Mutating a nanobody against a Trm112p-like protein

The target was a Trm112p-like protein from Thermoproteota: MYMTLDVLACPYCKDEGFPLKLYVIEKKKVKRKRPPKEKPYCELYCGYLGKYLKDVRDPPCEQCLDEEVVTGVLVCPKCGRWFPIIDGIPHMLPDELRNKEEDLKFLRKYKDLLPEEVLSGKPWGIK

The starting nanobody, numbered sequentially rather than by an antibody scheme, was: DVQLQASGGGSVQAGGSLRLSCVASQNTSFYSLTGWYRQVPGSQRERVALISNGNIDYAGSVEGRFTISRDNAKNSIYLQMNNLKPEDSAVYYCRAVSSGDYWGQGTQVTVSS

Predicted complex (target, then binder):
């Protein structure tokens, strides 16, 4: 998930919806094979630190590879749309393909762990 | 297993400042989400401030007055509270989420008019 943030953008805002903000609710340790190249493995953005690589001297890629985001939320910095991460998968759907009832259920389940910008966010919130 | 020890509470006059601290038994870079919550007796616990992945969010009632920060070298999470109001009086709890969901024991803040 963290490395996916290097290439993942808002489906509405495209390039202006990059990088997405990440709020991590649940994560786990995992064992992964290292890429067959030298660090850093990303090109533009370190999703683990939440910073552009040009602003990072030595990104902690080994720590990044040892972790997986299980549950979280992505937020577009341009339009403020939120997208859930469920079972490690970002659900980057346009509004017309989203299920409002399931989305609100997700927000209620994690209400105490979510920021205000998500709880009152787009395409809908619980506040 | 994570243990959180909250401190820094006390009594101050309105307009005053306090700094809350929360020391974790494990390195704070390990946590996916850290934050401060508060509770007045008879009310639900409310979220005050969160940090996750370099992103910070505040409750509207404290924005501009409170600052959350994290010092991974000291395994500590802080809440700097400025321009305190009587409405800020509560027990303040730190929280850390990783593979589990952990709470500090709370520290009392009392703001007198």
């Amino acid at each position: 998930m963290y490395m996916t943030l290097d290439v993942l953008a808002c489906p509405y805002c495209k390039d202006e919806g990059f990088p997405l903000k990440l709020y991590v609710i649940e994560k786990k340790k995992v064992k992964r094979k290292r890429p067959p190249k030298e660090k850093p493995y990303c090109e533009l953005y370190c999703g683990y630190l939440g910073k552009y690589l040009k602003d990072v001297r030595d990104p902690p890629c080994e720590q990044c590879l040892d972790e997986e985001v299980v549950t979280g939320v992505l937020v577009c910095p341009k339009c403020g749309r939120w997208f859930p991460i469920i079972d490690g998968i970002p659900h980057m759907l346009p509004d017309e393909l989203r299920n409002k009832e399931e989305d609100l259920k997700f927000l209620r389940k994690y209400k105490d762990l979510l920021p205000e910008e998500v709880l009152s966010g787009k395409p809908w919130g619980i506040k | 297993d994570v243990q959180l020890q909250a401190s820094g509470g006390g009594s101050v006059q309105a307009g005053g400042s306090l700094r809350l601290s929360c020391v974790a038994s494990q390195n704070t870079s390990f946590y996916s989400l850290t934050g401060w919550y508060r509770q007045v007796p008879g009310s639900q616990r409310e979220r005050v401030a969160l940090i996750s992945n370099g992103n910070i969010d505040y409750a509207g009632s404290v924005e501009g007055r409170f600052t959350i920060s994290r010092d991974n070298a000291k395994n500590s999470i802080y809440l700097q509270m400025n321009n305190l109001k009587p409405e800020d009086s509560a027990v303040y709890y730190c929280r850390a989420v990783s593979s589990g969901d952990y709470w500090g024991q709370g520290t009392q803040v009392t703001v007198s008019s």

Nothing was measured in a lab, so every structure and every effect described here was a computed prediction.

Trial 1. Leu33Val, in CDR1, scored about level with the parent sequence, at this point the starting nanobody. Leucine had packed against the target's Leu113, and the shorter valine kept that hydrophobic contact. Nearby, the binder's Leu50 settled against Leu113 and its Ser32 gained a hydrogen bond to the backbone of target Ile25, while its Asn53 lost one to the backbone of target Tyr48. These small shifts may have balanced out, and the mutation was not kept.

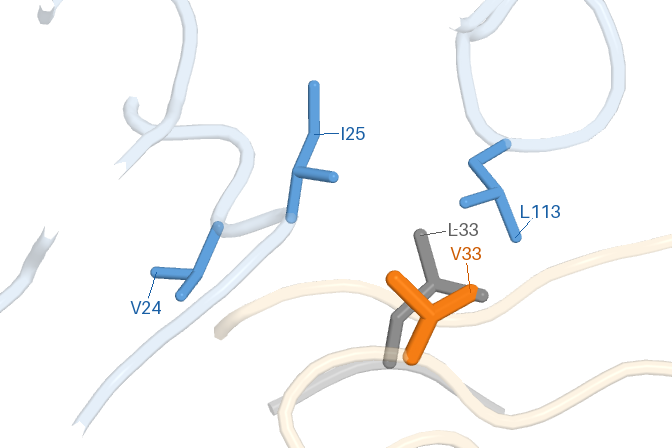
Leu33Val beside the target's Val24, Ile25 and Leu113, with the old side chain in gray, the new one in orange and target residues in blue. In every panel, a dashed line is a polar contact in that particular model; a bond that most other predictions lack is treated as absent in the text.

Trial 2. With Ser52Asp + Asp57Asn, both in CDR2, computed binding went down sharply. Ser52 had rested on the target's Tyr23 and hydrogen-bonded to the backbone of Val24. Asp57 had lain against the target's Pro115 and Glu116, bonding to the backbone of the latter, despite the like charge of Glu117 nearby. The variant could not be placed reliably on the target. A charge at 52 may have been costly beside nonpolar groups, or asparagine may have been a poor substitute for Asp57 as a hydrogen-bond acceptor, but the two effects could not be separated.

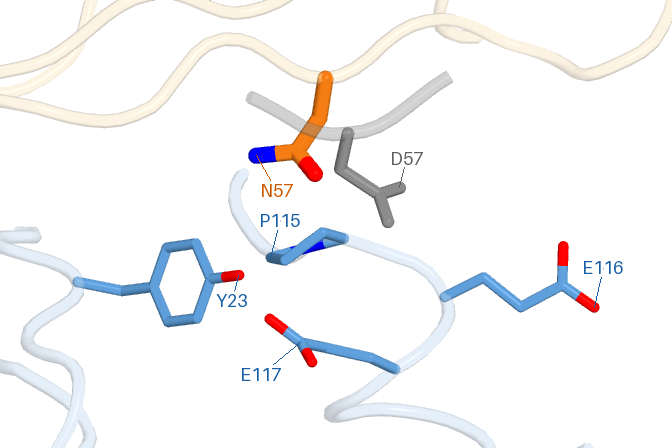
Asp57Asn with the target's Tyr23, Pro115, Glu116 and Glu117.

Trial 3. Tyr58Gly scored far below the parent sequence. This CDR2 tyrosine had only grazed the target's Glu116, so direct contacts did not explain why the model no longer found a dependable complex. Replacing an aromatic ring with flexible glycine may have loosened the nanobody's own structure right next to Asp57.

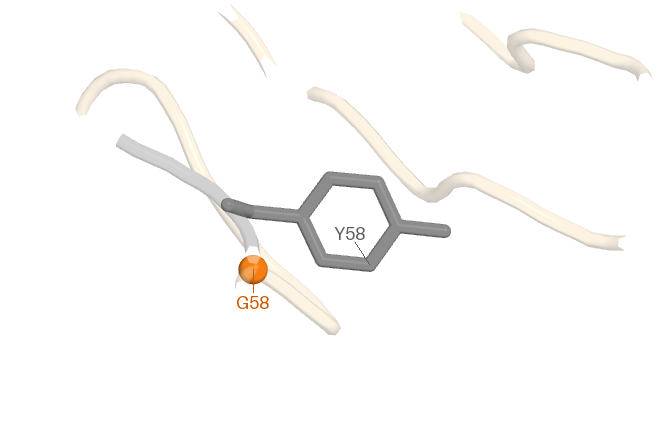
Tyr58Gly, with no target residue near enough to be drawn.

Trial 4. Computed binding fell a long way with Leu33Tyr. The leucine's packing on target Leu113 gave way to a complex too uncertain to read contacts from. A plausible inference was that the space between CDR1 and Leu113 suited a compact aliphatic side chain better than a long, rigid ring.

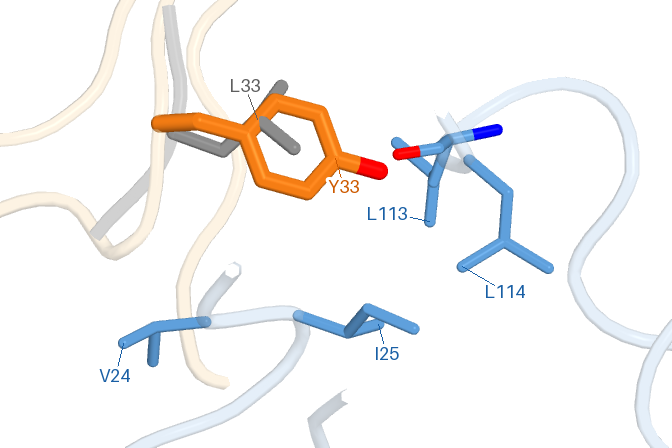
Leu33Tyr laid onto the parent's pose, near the target's Val24, Ile25, Leu113 and Leu114.

Trial 5. Ser29Leu, in CDR1, left computed binding essentially unchanged. The serine had only brushed the target's Lys27 and Tyr48, and the leucine found no consistent partner. The binder's Ser32 gained a hydrogen bond to target Lys27 but stopped packing on Val24, and its Phe30 came away from target Lys29. Side chain 29 seemed to lie at the rim of the interface, where extra hydrophobic surface had little to cover. Serine stayed.

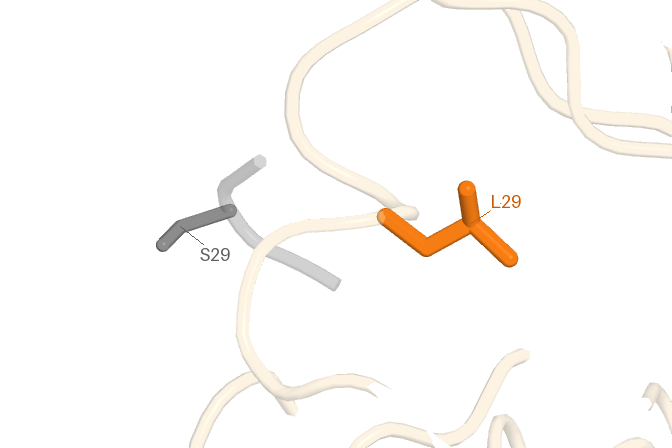
Ser29Leu, with the old binder laid onto the new pose and no target residue within drawing range.

Trial 6. Ser29Asn + Ser52Arg scored far below the parent sequence. The variant had no trustworthy pose, so it was unclear what replaced the contacts of Ser52 with the target's Tyr23 and Val24. Since position 29 had already tolerated leucine, suspicion fell on the arginine, whose charge would have sat near the target's nonpolar Leu113 and Pro115. Neither mutation was tested alone, however.

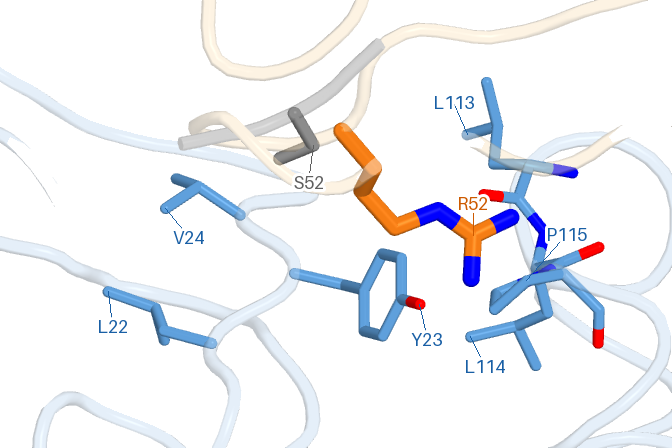
Ser52Arg laid onto the parent's pose, among target residues including Tyr23, Val24, Leu113 and Pro115.

Trial 7. Leu50Val, in CDR2, sent computed binding steeply down. Leu50 had made only glancing contact with the target's Leu113, Leu114 and Pro115, and with valine the model could not settle on a binding mode. Such light contacts hardly accounted for so large a loss. The longer leucine may have filled space beneath this hydrophobic stretch, or supported neighboring binder side chains, in a way valine could not.

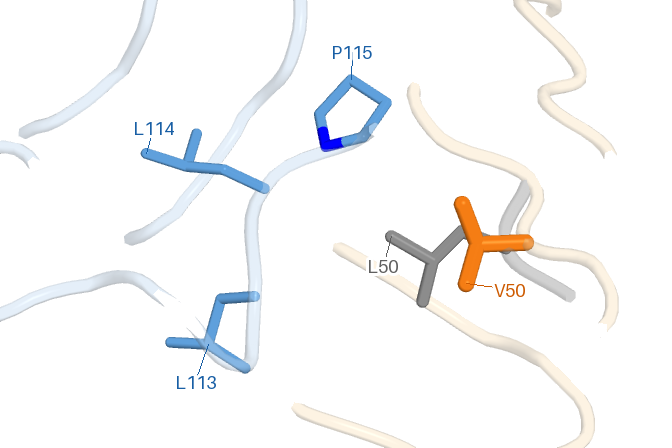
Leu50Val facing the target's Leu113, Leu114 and Pro115.

Trial 8. The CDR3 mutation Arg95Trp also scored far below the parent sequence. Arg95 had packed on the target's Leu113, whereas the tryptophan variant gave no reliable complex. Arginine can lay its flexible hydrocarbon stem against a leucine while keeping its charged tip in water. A broad, stiff indole probably could not do the same, and the lost positive charge may also have mattered near target Asp112.

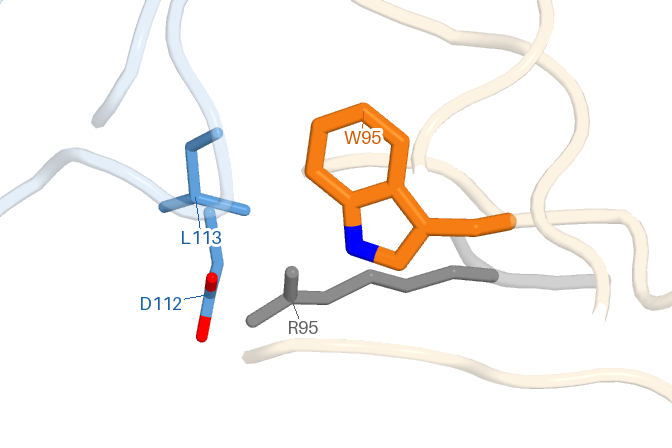
Arg95Trp next to the target's Asp112 and Leu113.

Trial 9. For Asp57Pro + Val97Thr, computed binding went down heavily. Asp57 had held the backbone of target Glu116, while Val97, in CDR3, had been just within reach of the target's Ile25 and Leu113. The variant's placement was too doubtful to show new contacts. Proline could not have made the aspartate's hydrogen bond and might have distorted the local backbone, and threonine brought a hydroxyl toward a hydrophobic patch. Either could have been responsible.

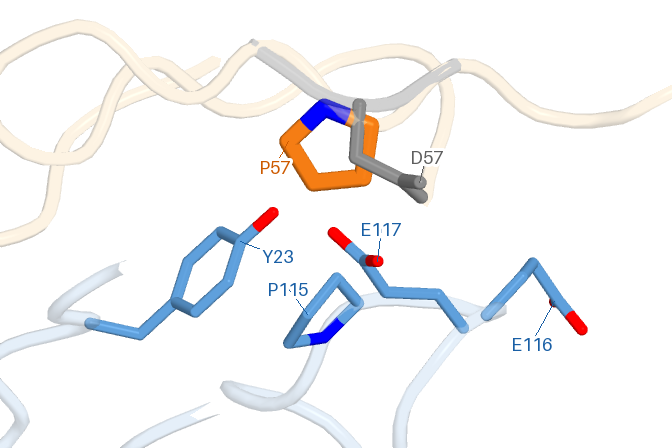
Asp57Pro laid onto the parent's pose, with the target's Tyr23, Pro115, Glu116 and Glu117.

Trial 10. Asn55Arg, in CDR2, scored far below the parent sequence. The asparagine had hydrogen-bonded to the backbone of target Leu22 and packed on Tyr23, and with arginine no convincing pose emerged. A short, neutral amide is well suited to pairing with the exposed edge of a strand. Arginine probably lost that fit, and may also have been repelled by the target's Lys21.

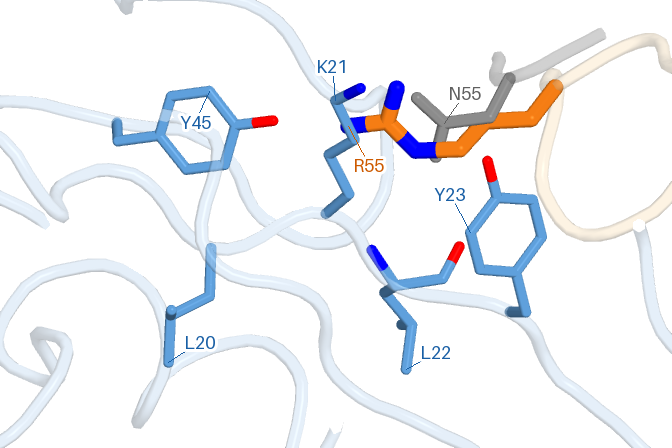
Asn55Arg near the target's Lys21, Leu22 and Tyr23.

Trial 11. With Val97Tyr + Ser98Asn, both in CDR3, computed binding went up. Where valine had scarcely reached the target's Ile25 and Leu113, Tyr97 packed on both. Ser98 had only skimmed the target's Glu26 and Lys27, but Asn98 lay against Lys27 and hydrogen-bonded to its backbone. CDR1 engaged more too: the binder's Ser29 made a backbone hydrogen bond to Lys27, and its Phe30 packed on the target's Lys27 and Lys28, although Asn53 lost its bond to target Tyr48. The longer side chains appeared to close a gap, but credit belonged to the pair, which was carried into the new parent sequence.

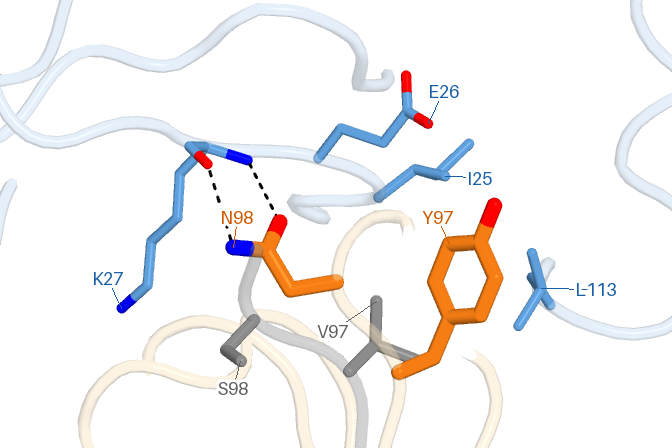
Val97Tyr + Ser98Asn against the target's Ile25, Glu26, Lys27 and Leu113.

Trial 12. Leu33Trp scored below the new parent sequence. Tryptophan still packed on target Leu113, as leucine had, and even added a hydrogen bond to its backbone. The contacts alone therefore did not explain the drop. Together with the earlier tyrosine result, it suggested that an aromatic ring crowded this position by more than an extra bond could repay.

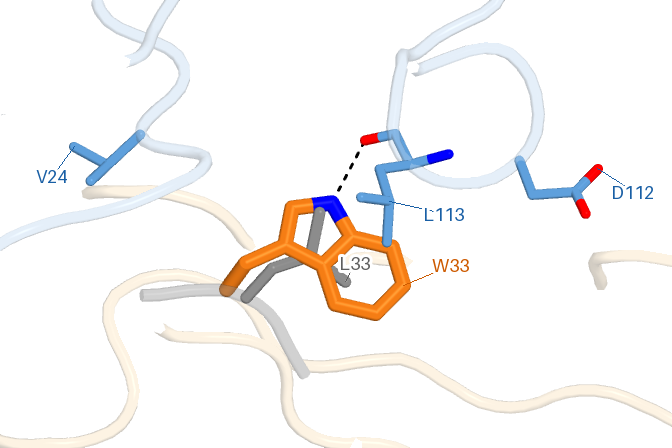
Leu33Trp with the target's Val24, Asp112 and Leu113.

Trial 13. Leu33Val, tried again on the sequence carrying Tyr97 and Asn98, scored above its parent. Valine retained leucine's packing on target Leu113, and the only change elsewhere was that the binder's Asp57 no longer sat close to the like charge of target Glu117. That relief had also appeared in trial 1, so it did not by itself explain the gain. With Tyr97 now pressing on Leu113 too, a smaller neighbor may have let the patch pack more comfortably. The same mutation had been neutral in one background and helpful in another, and Val33 joined the parent sequence.

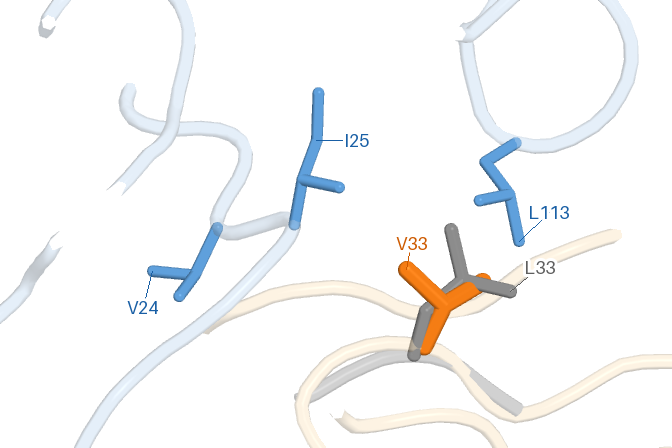
Leu33Val in the Tyr97 + Asn98 background, beside the target's Val24, Ile25 and Leu113.

Trial 14. Asn55Asp + Asp57Glu drove computed binding far down. Asp55 formed a salt bridge with target Lys21, but gave up the asparagine's hydrogen bond to the Leu22 backbone and its packing on Tyr23. Glu57 kept the aspartate's contacts with the target's Pro115 and Glu116. Among other shifts, the binder's Ser52 left target Tyr23 and its Ser29 lost the bond to target Lys27. An exposed salt bridge was probably a poor trade for the grip on the strand, as aspartate lacks the amide's hydrogen-bond donor, though a cost from the longer Glu57 could not be excluded.

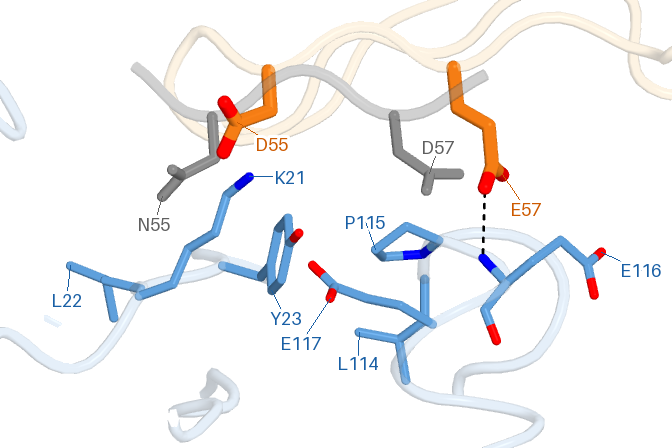
Asn55Asp + Asp57Glu with target residues including Lys21, Leu22, Tyr23, Pro115 and Glu116.

Trial 15. Ser52Tyr raised computed binding. Serine had touched only the target's strand, at Tyr23 and the backbone of Val24. Tyrosine gave up the Val24 bond but packed across the target's Tyr23, Ile25, Leu113 and Pro115, and hydrogen-bonded to the backbone of Leu113. The binder's Val33 also reached target Ile25 and its Tyr97 reached Glu26, while Phe30 and Asn53 shed some contacts. The ring seemed to fill a hydrophobic hollow between the strand and the helix, suggesting that charge, more than size, had been the drawback of the earlier substitutions here. Tyr52 was carried forward.

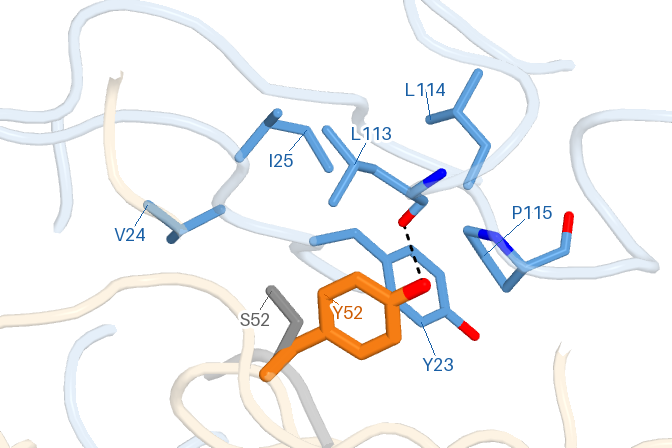
Ser52Tyr among the target's Tyr23, Val24, Ile25, Leu113, Leu114 and Pro115.

Trial 16. Ser32Ala, in CDR1, scored much the same as the parent sequence. Serine had packed on the target's Val24 and Ile25 and hydrogen-bonded to the backbone of Lys27. Alanine lost that bond but lay along the strand from Val24 through Lys27. Close packing by a small residue apparently served as well as the hydroxyl did, and Ser32 remained.

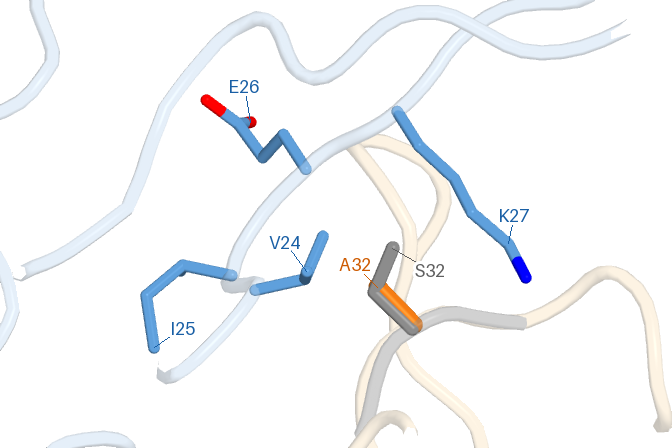
Ser32Ala along the target's Val24, Ile25, Glu26 and Lys27.

Trial 17. Tyr52Ser + Tyr97Gly scored far below the parent sequence. Ser52 returned to the target's Tyr23 and Val24 backbone, giving up the ring's contacts with Ile25, Leu113 and Pro115. Gly97 made no lasting contact, whereas tyrosine had packed on the target's Ile25, Glu26 and Leu113 and hydrogen-bonded to Glu26. The binder's Tyr31 and Val33 gained backbone hydrogen bonds to the strand, but Val33 came off target Ile25 and Leu50 came off target Leu113. Trial 15 implied that reverting position 52 explained some of the loss, and removing the other ring probably left the hydrophobic patch barer still.

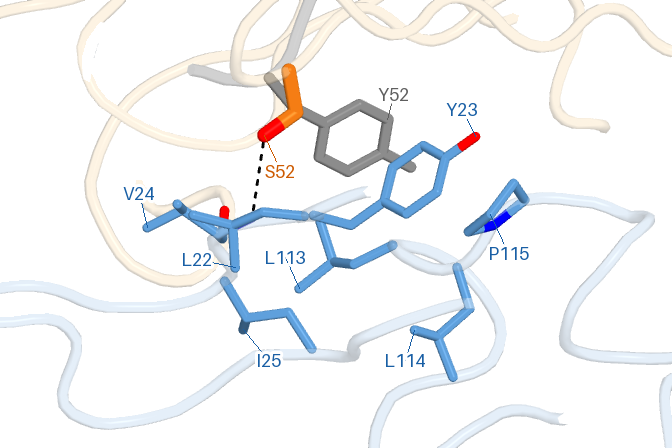
Tyr52Ser with target residues including Tyr23, Val24, Ile25, Leu113 and Pro115.

The best design overall was the one from trial 15, carrying Leu33Val + Ser52Tyr + Val97Tyr + Ser98Asn. It scored far above the starting nanobody, and its interface was predicted with confidence.

Its sequence was: DVQLQASGGGSVQAGGSLRLSCVASQNTSFYSVTGWYRQVPGSQRERVALIYNGNIDYAGSVEGRFTISRDNAKNSIYLQMNNLKPEDSAVYYCRAYNSGDYWGQGTQVTVSS

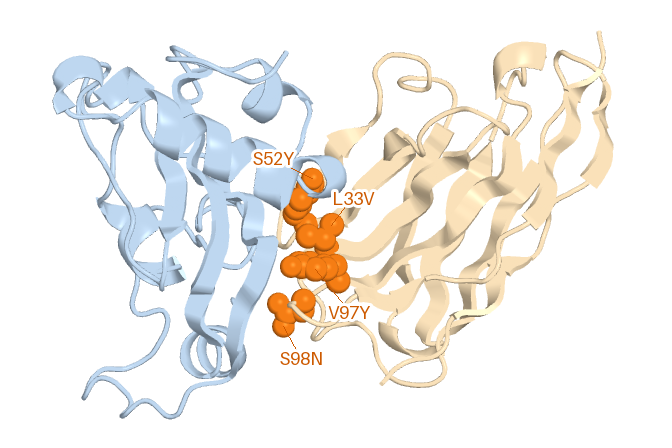
The whole final complex, with the target in pale blue, the binder in pale orange and the side chains that differ from the start as orange spheres.

The predictions favored a binder that covered the hydrophobic surface formed by the target's Tyr23, Ile25, Leu113 and Pro115. On the nanobody, that meant tyrosine at 52 and, as part of a pair with Asn98, tyrosine at 97. It also meant compact valine at 33, with Leu50 and Arg95 retained against Leu113.

Around that center, the favored designs used short, neutral polar side chains to hold the target's backbone: Asn55 at Leu22, Asn53 at Tyr48 and Asn98 at Lys27. Position 32 accepted either serine or alanine, and position 29 serine or leucine. The framework contributed as well, with Tyr37 bonding to target Asp112 and Arg47 forming a salt bridge with target Glu116, though neither was mutated.

The predictions argued against aromatic rings at 33, tryptophan at 95, shortening Leu50 and stripping Tyr58 to glycine. Charged residues at 52 or 55 and replacements for Asp57 also appeared only in low-scoring designs, although only Asn55Arg was tested alone. Overall, computed binding went up when hydrophobic gaps were filled with side chains of fitting size, and an added hydrogen bond or salt bridge was not enough in itself.